The surface this nanobody covers on its target, subunit 1 of molybdopterin converting factor 2 from Legionellaceae, is a greasy patch on neighboring strands, ringed by polar and charged loops. The enzyme belongs to the pathway that makes the molybdenum cofactor. Everything below is computed, not measured: the structures are models, and each change in binding reflects how favorably a prediction model judged that variant's interface. Whether any of these designs really binds is unknown.

The target chain: MYEYQLIEFSSERKEIQLVSNKSNLQQILAEFYKEKYEQLFDEEGCSKGYISVFINSKQMTSTKDITLRSNDEICIVASISGG

The nanobody at the start: QVQLAETGGGLVQPGGARTLSCAASESIDSFLLMGWYRQAPGKPRELVAEIIINGAKRYGDSLKGRFTISRDNAANTVNLQMNNLAPEDTALYYCNAFRAARGGSKDYWGQGTQVTVSS

Numbering runs straight along each chain, so the binder's numbers don't follow an antibody scheme. On the target, I7, F9, F54, C75 and V77 supplied the greasy strand surface. R13 and E73, also on strands, added charge, while N56, S57, R69, S70, N71 and D72 lay in loops. On the binder, L32 and L33 in CDR1, I52 and I53 in CDR2 and F98 in CDR3 packed against the greasy part. R102 in CDR3 reached the charged loops, with a salt bridge to D72 and a hydrogen bond to the backbone of S70. D107 formed a salt bridge with R13.

The first step combined two substitutions, L to V at position 32 (CDR1) and A to N at position 101 (CDR3). What followed for predicted binding was impairment, so neither was kept. L32 had packed on the target's F9, F54 and C75; V32 packed on F54 and S57 instead. Position 101 made only glancing contact before and after, and the binder's N54 lost its packing on F54. Valine is shorter than leucine, which probably explains the lost reach to F9 and C75, though the pair was never separated.

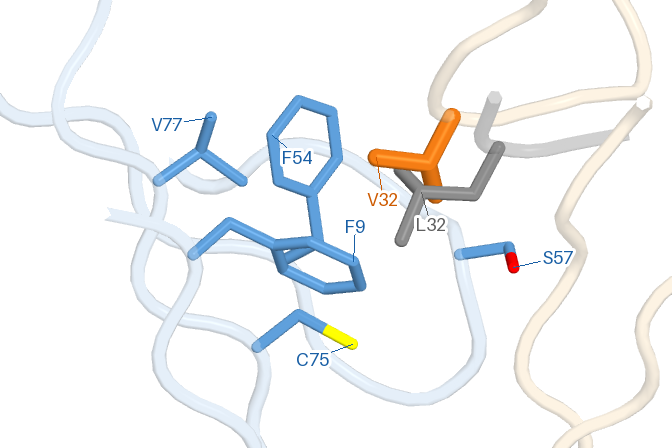
L to V at position 32, drawn with the target's F9, F54, S57, C75 and V77; the old side chain is gray, the new one orange and the target's residues blue. In every panel, a dashed line is a polar contact in that particular model; the text counts only contacts that most of the models share.

The next step changed two CDR3 arginines, R to L at position 99 and R to L at position 102. With both included, the binder was predicted to underperform the working design by a wide margin, and both were dropped. R99 had only grazed S57. R102 had been far busier, packing on R69 and D72 as well as making its salt bridge and hydrogen bonds. The model placed neither leucine reliably, so their new contacts can't be read. Leucine has no charge to pair with D72, which is a likely part of the loss.

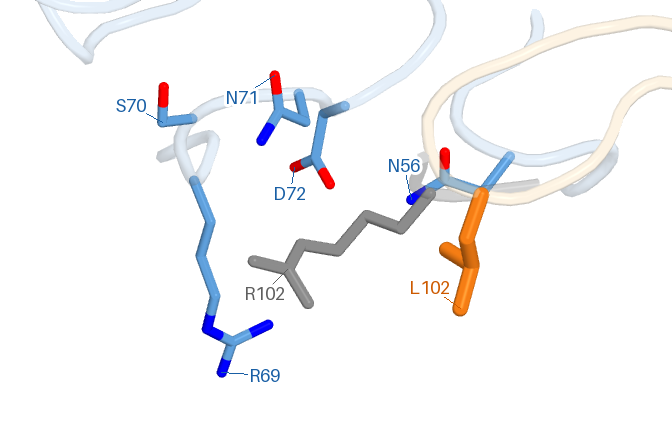
R to L at position 102, with the target's N56, R69, S70, N71 and D72.

Two more CDR3 substitutions came together: R to K at position 102 and G to A at position 104. Within the binder, this pair decreased the predicted affinity for the target, and the working design stayed as it was. R102 had the contacts just described, and the backbone of G104 had hydrogen-bonded to E73. Neither new residue was placed with confidence. Lysine keeps the positive charge, so if position 102 contributed to the loss, charge alone was apparently not enough there. The contacts can't settle which change mattered.

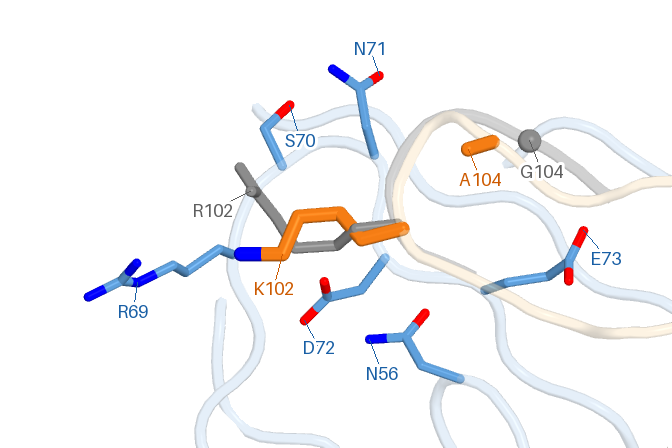
R to K at position 102 and G to A at position 104, with the target's N56, R69, S70, N71, D72 and E73.

A single substitution followed, N to M at position 96, at the start of CDR3. This variant was predicted to bind the target more avidly than the working design, and M96 was carried forward. N96 had made only slight contact with R13, and M96 had no lasting contact with the target at all. The visible gains were elsewhere on the binder: R58 now packed on F9, and F98 on C75. Those shifts fit the improvement, but nothing at position 96 itself explains it.

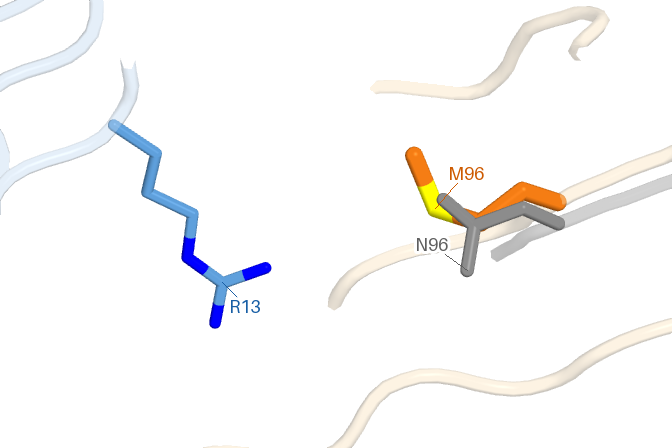
N to M at position 96, with the target's R13.

CDR2 was next, with I to F at position 52 and R to L at position 58. Introduced into the working design, the two produced a predicted gain in binding, and both were kept. I52 had packed on F54 and V77; F52 packed on F9 and V77. R58 had packed on F9 and hydrogen-bonded to the backbone of S10; L58 gave up that bond and packed on F9, S10 and S79. Larger or greasier side chains probably suit this stretch of the target, although the gain belongs to the pair.

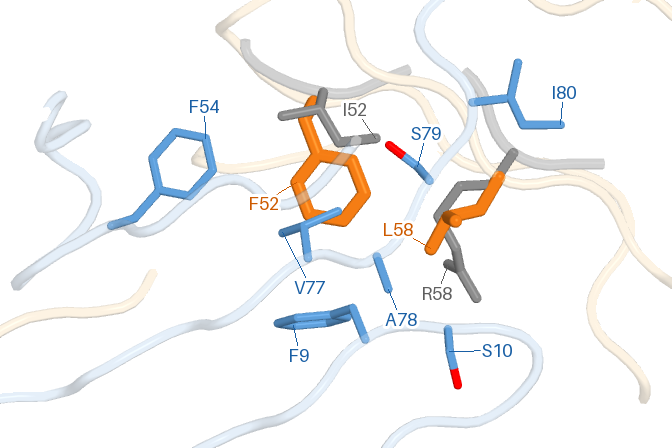
I to F at position 52 and R to L at position 58, with the target's F9, S10, F54, V77, A78, S79 and I80.

Then came one substitution in CDR3, F to K at position 98. With it, the association of binder and target seemed to deteriorate badly in the model, and F98 was retained. F98 had packed on I7, F9 and R13. K98 still packed on F9, but it lost I7 and set its positive charge close to that of R13. A new salt bridge between the binder's E50 and R13 didn't make up for this. Because the change was made alone, the large loss can be assigned to it, and repulsion from R13 is a plausible cause.

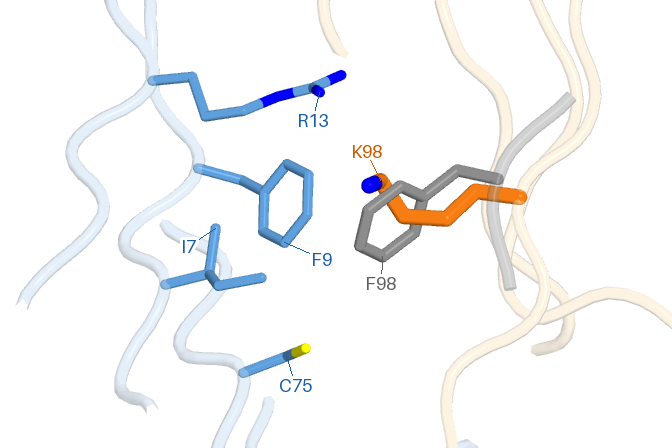
F to K at position 98, with the target's I7, F9, R13 and C75.

Four substitutions were made at once: F to L at position 31 (CDR1), A to V at position 56 (CDR2), and F to Y at position 98 and G to N at position 104 (CDR3). What followed for predicted binding was enhancement, and all four joined the working design. Y98 kept its packing on I7 and F9, and added packing and a hydrogen bond to E73. V56 touched S52, V77 and S79 lightly, and position 31 had no lasting contact either way. Position 104 lost its backbone hydrogen bond to E73. Tyrosine's hydroxyl may have compensated at E73, but credit can't be divided among the four.

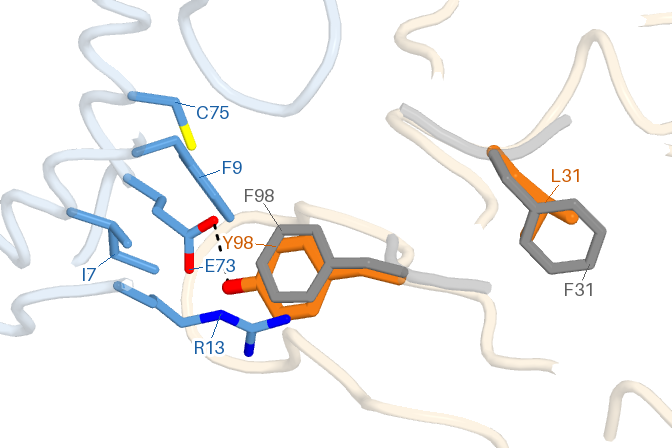
F to L at position 31 and F to Y at position 98, with the target's I7, F9, R13, C75 and E73.

The following step paired two CDR2 substitutions, I to N at position 53 and K to T at position 57. With both included, the binder was predicted to track the working design closely, so they were not adopted. I53 had packed on F54, whereas N53 hydrogen-bonded to the backbone of S57. Position 57 only skimmed the target before and after. The polar contact at position 53 may have offset the lost greasy one.

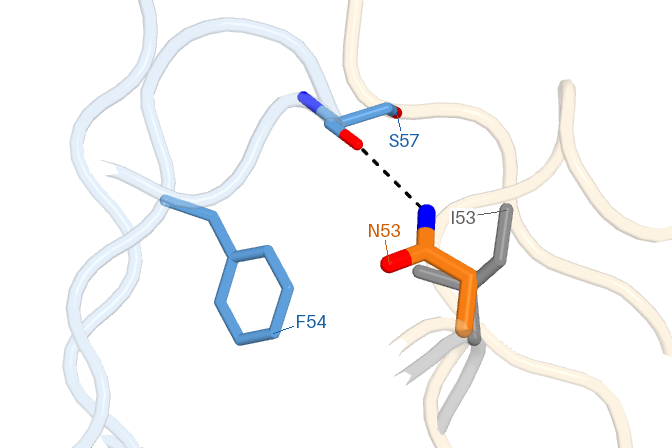
I to N at position 53, with the target's F54 and S57.

Next, L to R at position 58 (CDR2) was combined with R to Q at position 102 (CDR3). The pair decreased the binder's predicted affinity for the target and was set aside. R58 regained the hydrogen bond to the backbone of S10 but gave up L58's packing on S10, V77 and S79. Q102 kept much of the old packing and gained a hydrogen bond to R69, yet lost the salt bridge with D72. Glutamine is neutral, so losing that charge pairing may have contributed, alongside the change at position 58.

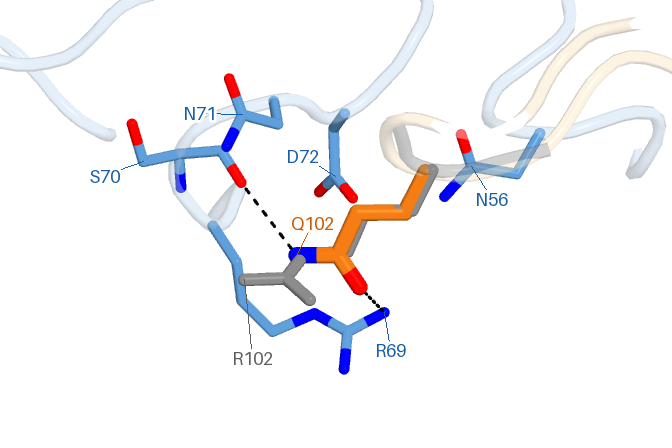
R to Q at position 102, with the target's N56, R69, S70, N71 and D72.

Two CDR3 substitutions came next, Y to W at position 98 and R to E at position 102. This variant was predicted to bind far less avidly than the working design, which stayed unchanged. W98 still packed on I7 and F9 but lost both contacts with E73. E102 lost every contact R102 had made and sat near D72 with the same negative charge. That repulsion is a reasonable explanation for part of the loss, though W98 was never tested alone.

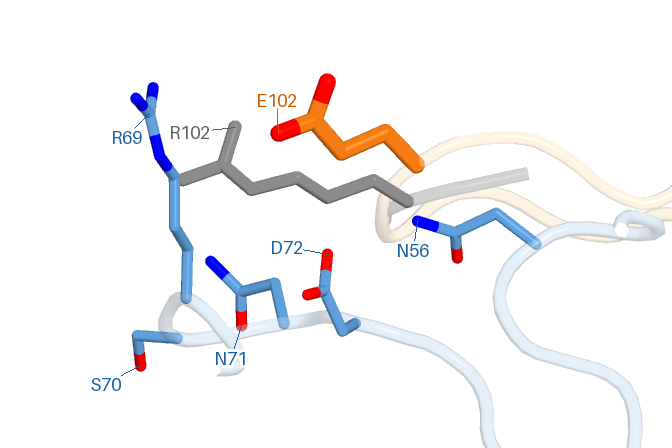
R to E at position 102, with the target's N56, R69, S70, N71 and D72.

Back in CDR2, V to N at position 56 was paired with L to T at position 58. Introduced into the working design, they produced a large predicted loss in binding, and neither was kept. N56 gained a hydrogen bond to S79. T58 kept only a faint touch on S10, where L58 had packed on F9, S10, V77 and S79. Threonine is smaller and more polar than leucine, which probably accounts for the lost packing.

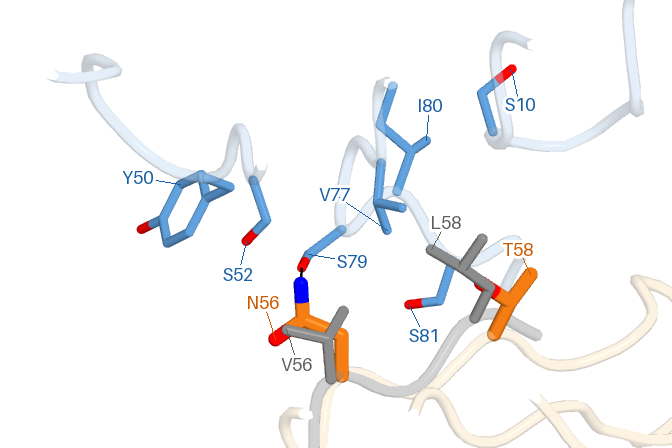
V to N at position 56 and L to T at position 58, with the target's S10, Y50, S52, V77, S79, I80 and S81.

L to F at position 33 (CDR1) and R to G at position 102 (CDR3) were then tried together. With them, the predicted association seemed to deteriorate, and the working design was kept. F33 packed on F9, just as L33 had. G102 retained only the backbone hydrogen bond to N56, and Y98 lost its packing on I7 and F9. Glycine has no side chain to reach R69, N71 or D72, a likely contributor to the loss.

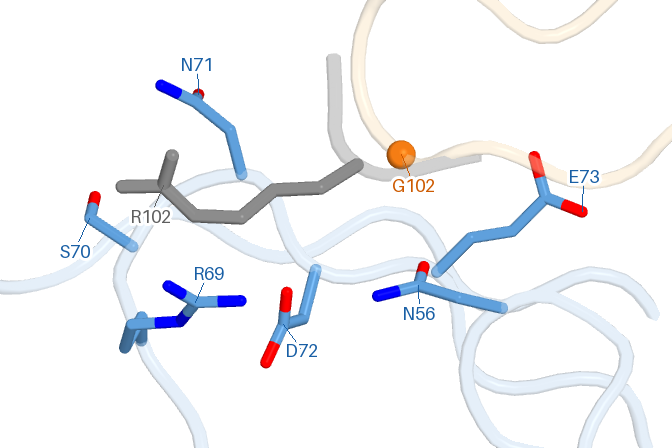
R to G at position 102, with the target's N56, R69, S70, N71, D72 and E73.

A single CDR3 substitution followed, Y to F at position 98. What followed for predicted binding was no net effect, and Y98 stayed. F98 packed on I7 and F9 as Y98 had, but lost the packing and hydrogen bond to E73. Both side chains are aromatic, so the shared greasy contact probably matters more here than the hydroxyl.

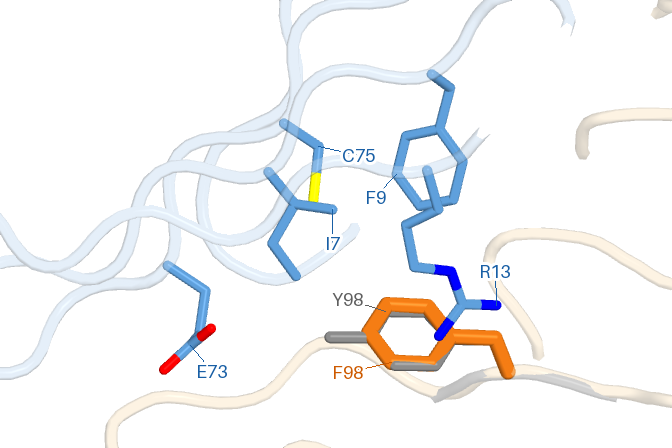
Y to F at position 98, with the target's I7, F9, R13, C75 and E73.

Two CDR2 substitutions were next, F to I at position 52 and V to F at position 56. With both included, the binder was predicted to underperform the working design by a large margin, and they were rejected. I52 packed on F54 and V77 but no longer on F9. F56 touched the target as lightly as V56 had, now grazing Y50, S52 and V77. Isoleucine is smaller than phenylalanine and not aromatic, which may explain the loss of F9.

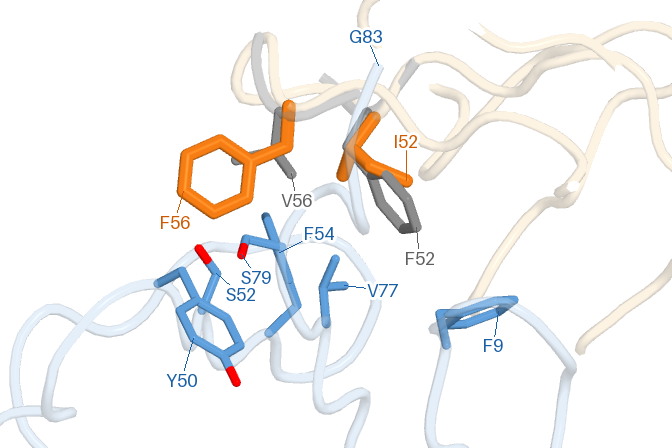
F to I at position 52 and V to F at position 56, with the target's F9, Y50, S52, F54, V77, S79 and G83.

Then E to D at position 50 (CDR2) was combined with S to D at position 105 (CDR3). The pair decreased the binder's predicted affinity for the target, so the working design stood. E50 had lightly touched F9 and R13, and D50 lost both. S105 had hydrogen-bonded to E73; D105 packed on E73 with a matching negative charge. Repulsion there is a likely contributor.

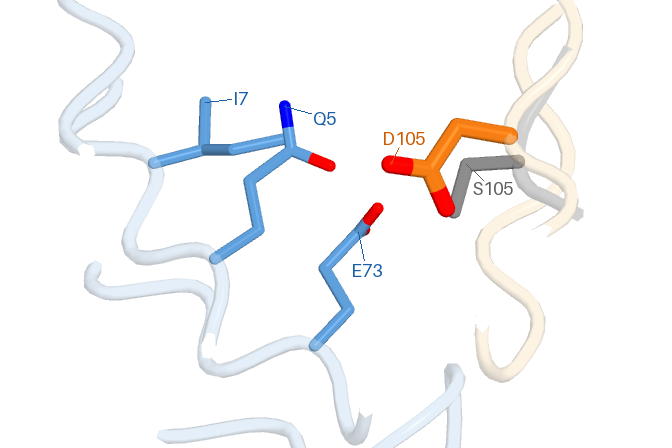
S to D at position 105, with the target's Q5, I7 and E73.

I to N at position 53 (CDR2) returned, this time with M to N at position 96 (CDR3). This variant was predicted to bind more avidly than the working design, and both substitutions were carried forward. N53 again exchanged packing on F54 for a hydrogen bond to the backbone of S57. N96, the original residue restored, now hydrogen-bonded to R13, where M96 had barely touched it. Two added polar contacts fit the gain, but don't show how much each contributed.

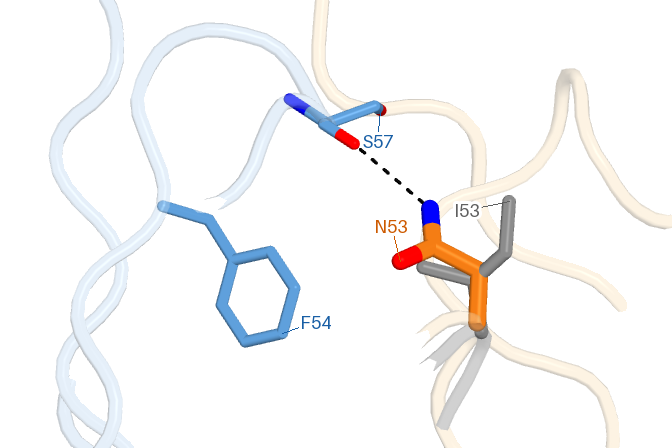
I to N at position 53, with the target's F54 and S57.

Another four substitutions were made together: L to M at position 32 (CDR1), F to L at position 52 (CDR2), and R to Y at position 99 and A to G at position 101 (CDR3). Introduced into the working design, they produced a large predicted loss in binding, and none was kept. M32 held all of L32's contacts, and Y99 gained packing on S57. L52 kept F54 and V77 but lost F9. New contacts also appeared, including a salt bridge from E50 to R13, so the contacts only partly explain the size of the loss. Losing an aromatic ring at position 52 may be one part of it.

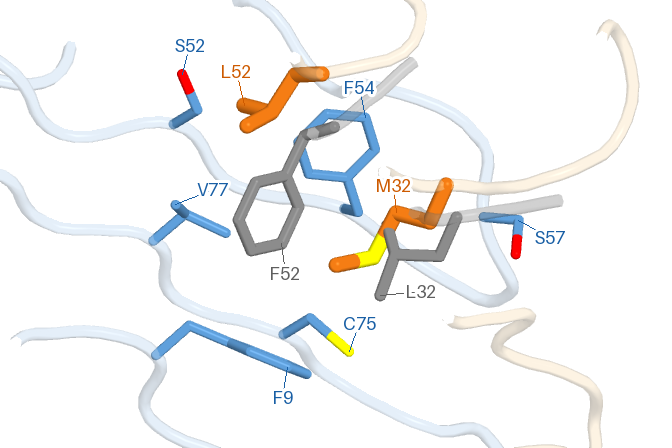
L to M at position 32 and F to L at position 52, with the target's F9, S52, F54, S57, C75 and V77.

That was the last step. The best design overall was therefore the one that gained N53 and N96, and it was predicted to bind far better than the start. It differs from the start by L31, F52, N53, V56, L58, Y98 and N104.

The final nanobody: QVQLAETGGGLVQPGGARTLSCAASESIDSLLLMGWYRQAPGKPRELVAEIFNNGVKLYGDSLKGRFTISRDNAANTVNLQMNNLAPEDTALYYCNAYRAARGNSKDYWGQGTQVTVSS

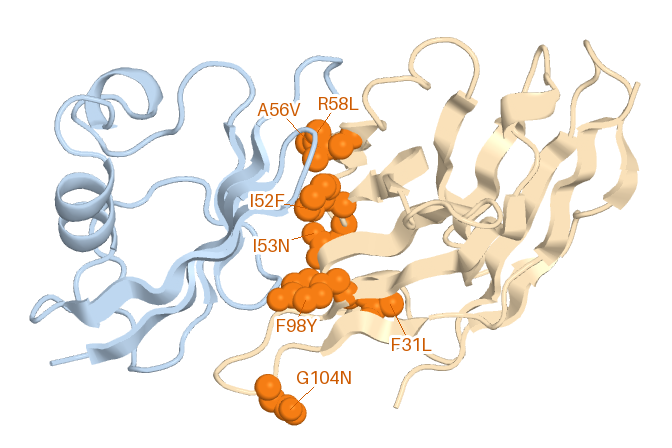
The whole final complex, with the target in pale blue, the binder in pale orange and the side chains that differ from the start as orange spheres.

Taken together, the predictions favor a binder that fills the greasy strand surface and answers the charges around it. Position 98 should be aromatic. F and Y scored alike when exchanged alone, lysine alone was a large setback near R13, and tryptophan remains unresolved because it came with R102E.

In CDR2, the predictions favor phenylalanine at position 52, where it packs on F9 and V77, and leucine at position 58. Every step that replaced either one lost ground, but always alongside other changes. Position 53 tolerates asparagine, which reaches the backbone of S57. In CDR1, leucine at position 32 is the safer choice: V and M both appeared in losing combinations, though M kept the contacts.

Arginine at position 102 looks valuable beside D72, S70 and N71. Leucine, lysine, glutamine, glutamate and glycine all came with predicted losses, but never as single changes. Position 96 depends on its surroundings, since methionine helped early and asparagine returned later in a winning pair.

What to avoid is clearer for charge: a positive side chain at position 98 facing R13, and probably negative ones at position 102 near D72 or position 105 near E73. Nor should one new contact be trusted by itself. The salt bridge from E50 to R13 appeared in three variants, and all three were predicted to bind far worse.